Side-chain changes in a minibinder against a fibrillarin-like methyltransferase

The target was a fibrillarin-like rRNA/tRNA 2'-O-methyltransferase, an enzyme that methylates ribose in RNA. Its site consisted of an exposed beta strand and neighboring helices, with a mixture of hydrophobic and basic side chains.

Target sequence: MVEVVSVREHDRWRGVYVVELEDGSLRIATKNLVPGQRVYGERIFRYNGEEYREWNAYRSKLAAALLKGLIELPVKEGDRILYLGIASGTTASHMSDIIGPRGRIYGVEFAPRVMRDLLTVVRDRRNIFPILGDARFPEKYRHLVEGVDGLYADVAQPEQAAIVVRNARFFLRDGGYMLMAIKARSIDVTTEPSEVYKREIKTLMDGGLEIKDVVHLDPFDRDHAMIYAVMRR

The binder had 73 residues and met the site mainly through its first strand, its first helix and a loop.

Starting binder sequence: QPPPLKAILYPAKALGLAPLDEDDTEAERQSLRFHRDFYDFLAEIAREDGLDLTIEPNPAEPDLVDVIVREPA

Here is the predicted structure of the unmutated complex.
Amino acid sequence: MVEVVSVREHDRWRGVYVVELEDGSLRIATKNLVPGQRVYGERIFRYNGEEYREWNAYRSKLAAALLKGLIELPVKEGDRILYLGIASGTTASHMSDIIGPRGRIYGVEFAPRVMRDLLTVVRDRRNIFPILGDARFPEKYRHLVEGVDGLYADVAQPEQAAIVVRNARFFLRDGGYMLMAIKARSIDVTTEPSEVYKREIKTLMDGGLEIKDVVHLDPFDRDHAMIYAVMRR
Amino acid sequence: QPPPLKAILYPAKALGLAPLDEDDTEAERQSLRFHRDFYDFLAEIAREDGLDLTIEPNPAEPDLVDVIVREPA
Repeated sequence: MVEVVSVREHDRWRGVYVVELEDGSLRIATKNLVPGQRVYGERIFRYNGEEYREWNAYRSKLAAALLKGLIELPVKEGDRILYLGIASGTTASHMSDIIGPRGRIYGVEFAPRVMRDLLTVVRDRRNIFPILGDARFPEKYRHLVEGVDGLYADVAQPEQAAIVVRNARFFLRDGGYMLMAIKARSIDVTTEPSEVYKREIKTLMDGGLEIKDVVHLDPFDRDHAMIYAVMRR
Repeated sequence: QPPPLKAILYPAKALGLAPLDEDDTEAERQSLRFHRDFYDFLAEIAREDGLDLTIEPNPAEPDLVDVIVREPA
């Protein structure tokens, strides 16, 4: 096993760490909020009495976006985040590490089988608040969610942007950030984006979200891009 | 009261808190049984972890209830 040489906080991504291994390779990681536990079988690095979880860009679209040059990491310590389509909790668990024990992730998931799996792996992560509910109808869980600093969406729905805008109207503060994974596949390998992609961007903009960056996730995820936007009221 | 740790928005009829609908299809009835089994799983987790589980009316939708898990007061 290649051993850890050093761990240092990334210069620009607060709460993200760069791990240098003996073979000169570099990995990114987050500091484990719940030492001794894994979420998705990730590698654990131990250095100077601290425990760090490898942040795998093939398993996390946010990690992929960072490595592909996302202009900034908007997730900060203490943030409250609404996460639509939290699924297995891979990306959410790293955001959980970054925001720390004073932050909160409200994780909305529709499928009971998926939620059952999530509860098993994040059982001890007290800053993740799972909500089994339908993200299309935020009025039904409005009483359970405070105003949030950020909104993260990875929902396999053709009208995801509309769902994001509806939730942002209830919960996302002015100047709050939004991150959305979107299918960006071109039709017929042309230079022109799909009509779905164009419609989704327009929907976000019409909803008051100013696009700050769009990052394609190749080679980590061939089919997706990450959209970073900020709510303008 | 402590803040919620988990919340599940359930059909009231899946927990026996409203009558079953005669018009429900077999697929809908199977879905209701799956939700009940998930409730049993959640209740077991709450019991094992020493947490309180309550069932509360959903303020926006009368056909739903909120199953809420909290730390003890």

Nothing was measured in a lab: all structures were predicted, and each effect was judged from a model's assessment of the interface. Each mutant was made from, and compared with, the working design, meaning the best one up to that point.

Phe41Thr changed a residue of the binder helix whose ring lay against the target's Arg116 and Leu119. The mutation was disfavored by the calculation, and Phe41 stayed. The model could not place this mutant on the target reliably, so no new contacts could be read. Losing the ring's packing with nothing to compensate may have been more than the starting interface could bear.

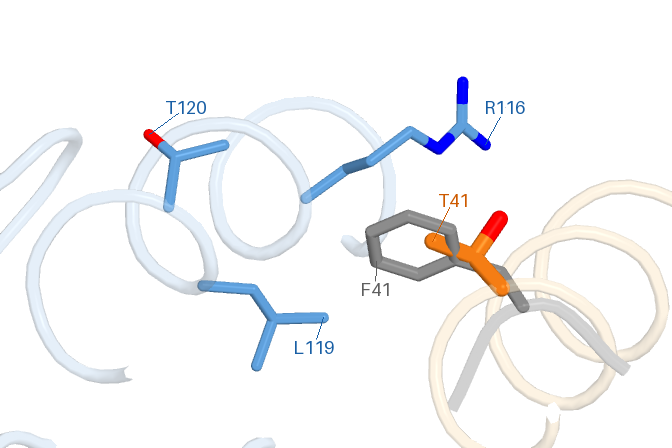
Phe41Thr is shown with the old side chain in gray, the new one in orange, and target residues Arg116, Leu119 and Thr120 in blue. Here and below, any dashes link polar atoms that lie close in one sampled model; some don't hold up in repeat predictions, and the text doesn't count them.

Lys6Tyr, in the binder's first strand, replaced a lysine that touched the target's Leu119 and Pro130. Predicted affinity was about unchanged, and the mutation was not kept. Tyrosine reached the same residues, and its ring apparently offered no net advantage over the lysine chain.

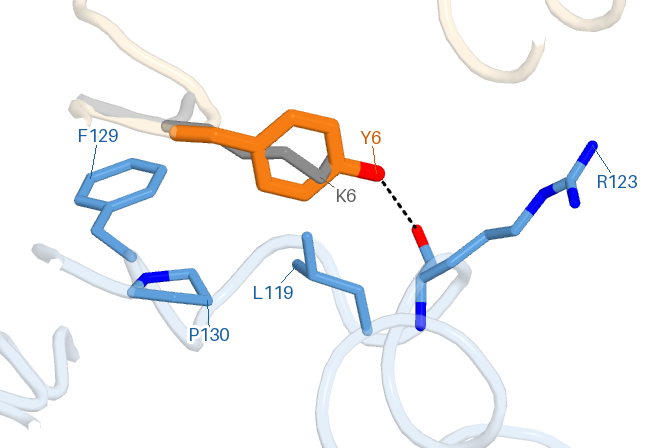
Lys6Tyr is shown with target residues Leu119, Arg123, Phe129 and Pro130.

Phe34Asp put an acid on the binder helix where phenylalanine had rested against the target's Pro112 and Arg113. It was computed to be favorable and entered the working design. Aspartate still touched both residues and added a salt bridge to Arg113. Pairing with the arginine's charge probably suited this spot better than covering it with a hydrophobic ring.

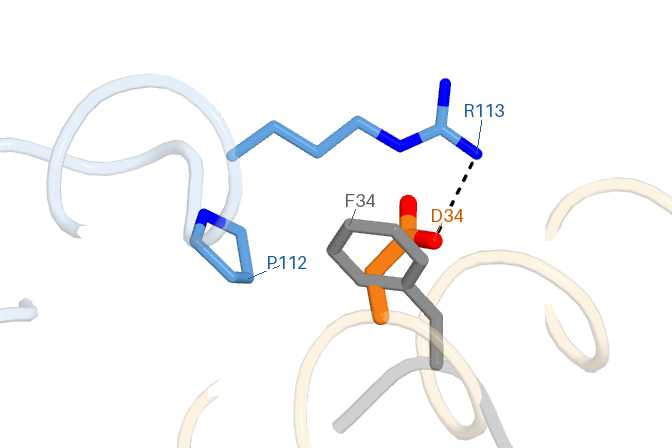
Phe34Asp is shown beside the target's Pro112 and Arg113.

Lys6Ile returned to the strand lysine that lay against the target's Leu119 and Pro130. Predicted affinity increased, and the mutation was carried forward. Isoleucine had the same partners, so the contacts alone did not explain the gain. A nonpolar, beta-branched side chain suits a strand and may have fitted this patch better than lysine or tyrosine, although tyrosine was tried before Asp34 was present.

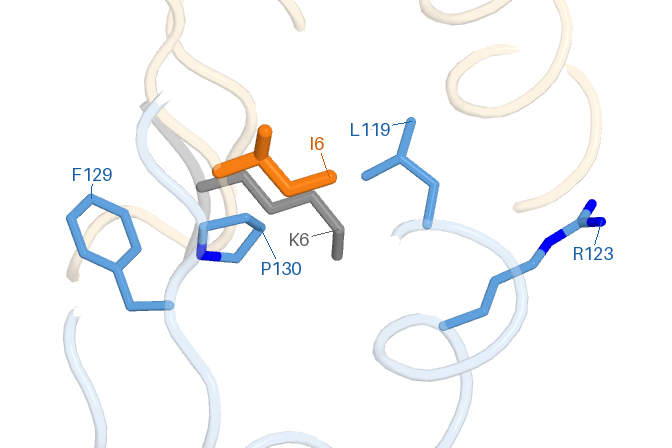
Lys6Ile is shown with target residues Leu119, Arg123, Phe129 and Pro130.

Phe38Leu altered a binder helix residue surrounded by the target's Pro112, Met115, Arg116, Leu119 and Leu132. The calculation favored it, and the mutant became the working design. Leucine kept Pro112, Met115 and Arg116 as neighbors but no longer reached the target leucines. The smaller side chain may have let the helix settle more comfortably, in which case fit mattered more than reach.

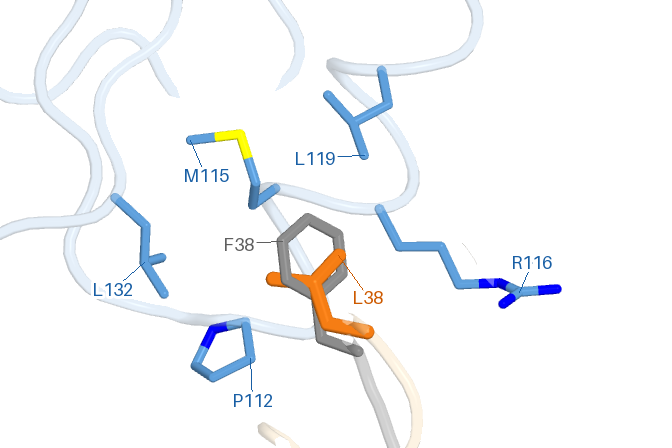
Phe38Leu is shown among the target's Pro112, Met115, Arg116, Leu119 and Leu132.

Tyr10Ile changed a residue of the binder's first strand that had no consistent contact with the target. The mutation was computed to be favorable and was retained. Isoleucine made no lasting contact either, but the binder's Leu38 now reached the target's Leu132. The benefit was probably indirect, perhaps through a steadier strand or a shift in how strand and helix fitted together.

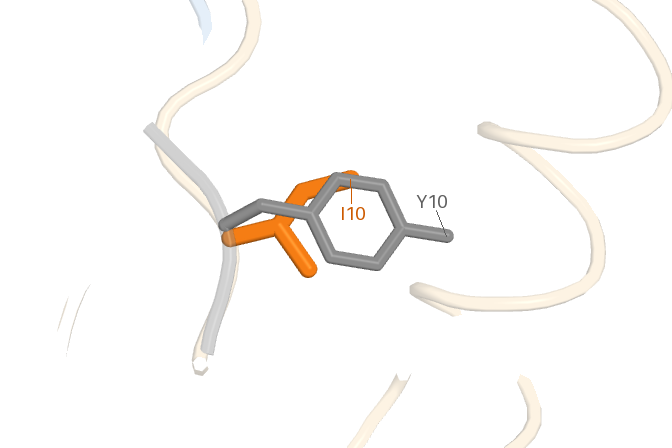
Tyr10Ile is shown with no target residue near enough to be drawn.

Phe41His exchanged one ring for another at a helix position that by now touched the target's Arg116, Leu119 and Thr120. The calculation was indifferent, and Phe41 remained. Histidine lay against Arg116 and hydrogen-bonded to it, while giving up Leu119 and Thr120. The polar interaction may have offset the lost packing.

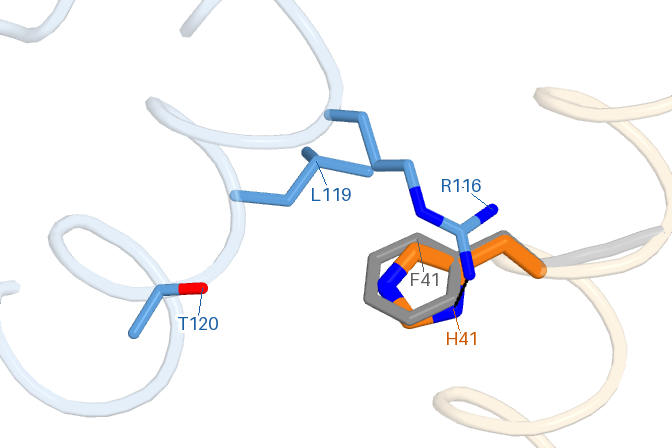
Phe41His is shown with target residues Arg116, Leu119 and Thr120.

Asn58Leu replaced a binder loop asparagine that hydrogen-bonded to the backbone of the target's Lys140. Predicted affinity decreased sharply, and the mutant was set aside. Leucine only grazed the target's His143. Nearby, the binder's Pro59 came away from His143 and its Ala60 from Lys140. Leucine resembles asparagine in size, but its side chain cannot hydrogen-bond, which suggested that the amide had held the whole loop in place.

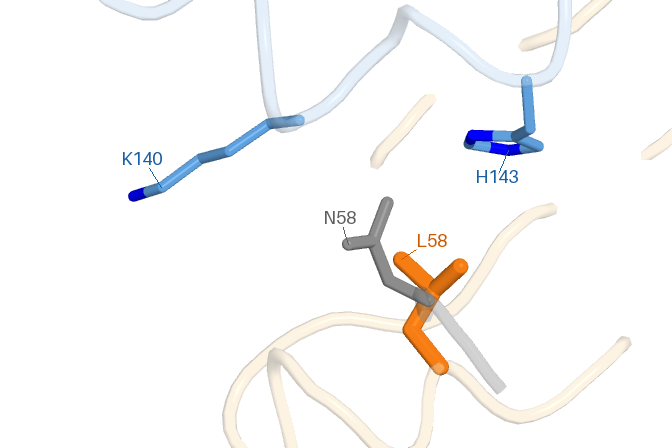
Asn58Leu is shown beside the target's Lys140 and His143.

Ala7Glu changed a binder strand residue that touched the target's Phe129 and formed backbone hydrogen bonds with its Pro130 and Leu132. It was strongly disfavored by the calculation, so Ala7 was kept. Glutamate contacted the target's Phe129 and Leu144, but the backbone bonds were gone. The binder's Leu9 also lost its backbone bond to Leu132 and its contact with Lys140, and binder Asn58 lost its bond to that lysine. New contacts from the binder helix, a salt bridge from Asp37 to target Arg116 and packing of Leu38 against target Leu119, did not compensate. A long, charged side chain in this hydrophobic spot probably pried the paired strands apart.

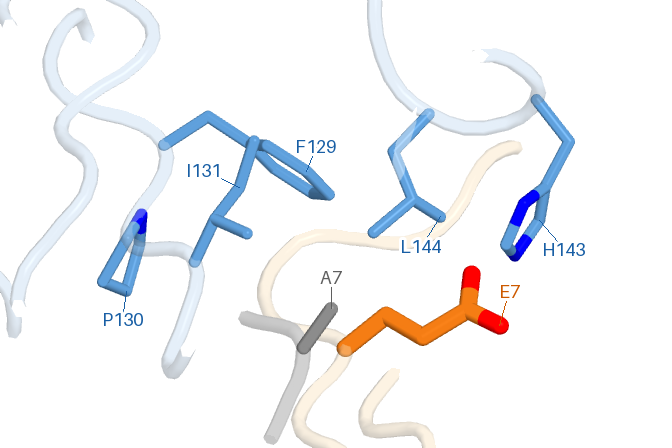
Ala7Glu is shown with target residues Phe129, Pro130, Ile131, His143 and Leu144.

Ile8Val shortened a binder strand residue that sat against the target's Leu132. The change was computed to be neutral and was not adopted. Valine still met Leu132, although the binder's Leu42 lost touch with the target's Leu119. Either beta-branched side chain seemed adequate here.

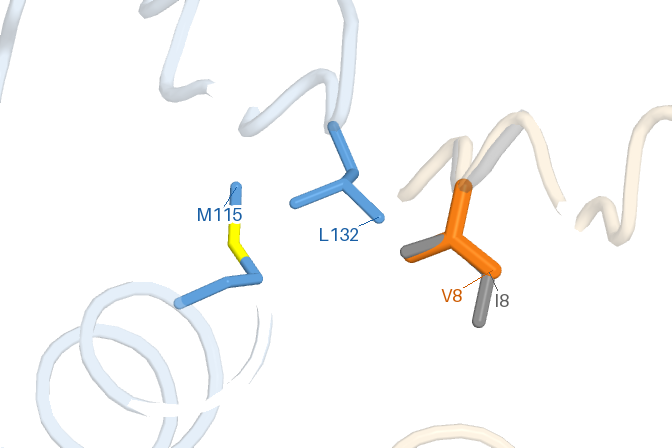
Ile8Val is shown near the target's Met115 and Leu132.

Ile45Tyr enlarged a binder helix residue that leaned on the target's Arg123. Predicted affinity stayed about level, and Ile45 remained. Tyrosine touched both Arg123 and the target's Leu119, while the binder's Leu42 lost its contact with Leu119. One side chain appeared simply to have taken over from another.

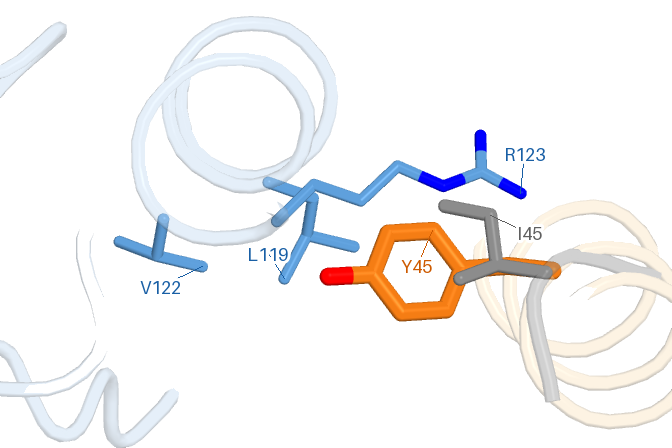
Ile45Tyr is shown with target residues Leu119, Val122 and Arg123.

Pro59Val replaced the binder loop proline that rested against the target's His143. It was neither favored nor disfavored, leaving the working design as it was. Valine kept that contact, and the binder's Ala60 gained one with the target's Glu139. The loop did not seem to depend on the rigidity of proline.

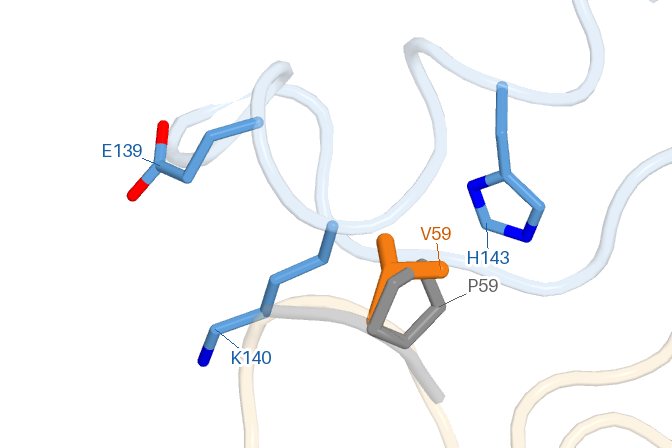
Pro59Val is shown beside the target's Glu139, Lys140 and His143.

Phe41Asp put a short acid in place of the ring that covered the target's Arg116, Leu119 and Thr120. The computed effect was neutral, and phenylalanine again stayed. Aspartate formed a salt bridge with Arg116, and the binder's Leu38 reached Leu119. Like histidine, it may have made up for lost packing by engaging the arginine. Threonine had been tried only in the starting design, however, so its poorer result could also have reflected a less forgiving interface.

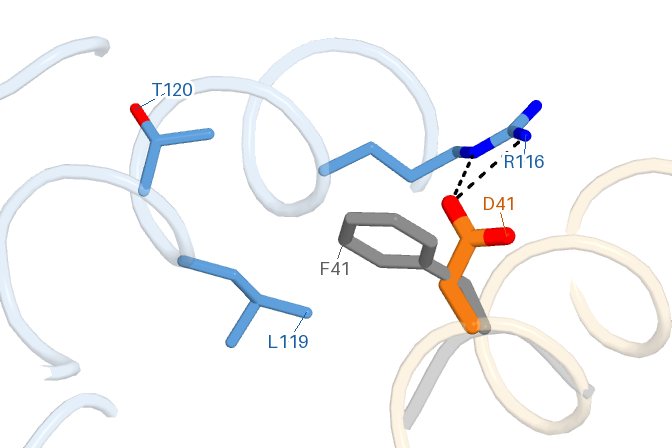
Phe41Asp is shown with target residues Arg116, Leu119 and Thr120.

Gln30Asp changed a binder helix residue that only brushed the target's Arg113. Predicted affinity was essentially the same, and the mutation was not kept. Aspartate made no persistent contact with the target. Unlike the binder's Asp34, it was probably too far from the arginine to pair with it.

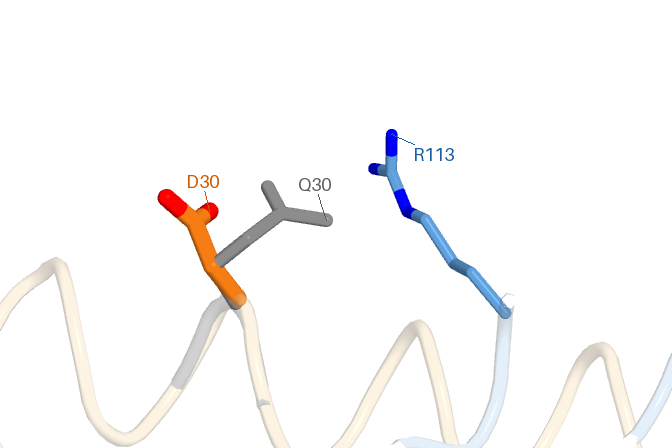
Gln30Asp is shown with the target's Arg113.

Ile45Leu substituted an isomer for the helix isoleucine lying against the target's Arg123. The calculation showed no clear preference, and Ile45 was retained. Leucine made the same contact. Together with the tyrosine result, this suggested that the position accepted large hydrophobic side chains of several shapes.

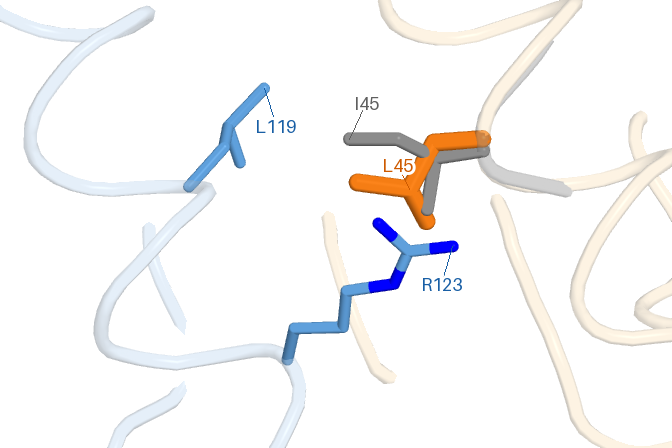
Ile45Leu is shown beside the target's Leu119 and Arg123.

The best design of the series was Lys6Ile/Tyr10Ile/Phe34Asp/Phe38Leu. The calculation favored it over the start by a large margin, and its interface was predicted with confidence.

Best binder sequence: QPPPLIAILIPAKALGLAPLDEDDTEAERQSLRDHRDLYDFLAEIAREDGLDLTIEPNPAEPDLVDVIVREPA

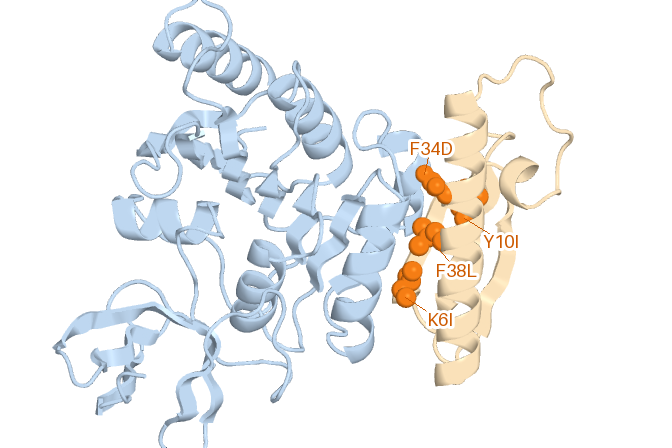
The whole Lys6Ile/Tyr10Ile/Phe34Asp/Phe38Leu complex is shown with the target in pale blue, the binder in pale orange, and the side chains that differ from the start as orange spheres.

Overall, the predictions favored a binder whose strand paired with the target's Pro130 and Leu132 through the backbone of positions 7 and 9. That strand did best with a small alanine at 7, isoleucine at 6 and 10, and isoleucine or valine at 8. On the binder helix, the predictions favored aspartate at 34, within reach of the target's Arg113, and leucine over phenylalanine at 38. In the loop, they favored asparagine at 58, bonded to the backbone of the target's Lys140. The binder's Glu48, Asp49, Glu61 and Glu71 also formed modelled salt bridges with basic target residues, but no mutant tested their value.

Binder positions 30, 45 and 59 tolerated the changes tried, and in the best design position 41 accepted either phenylalanine or a polar residue that engaged the target's Arg116. Threonine at 41 was disfavored in the one setting where it was tried. Above all, the predictions argued against a long, charged side chain at 7 and against losing the hydrogen bond at 58.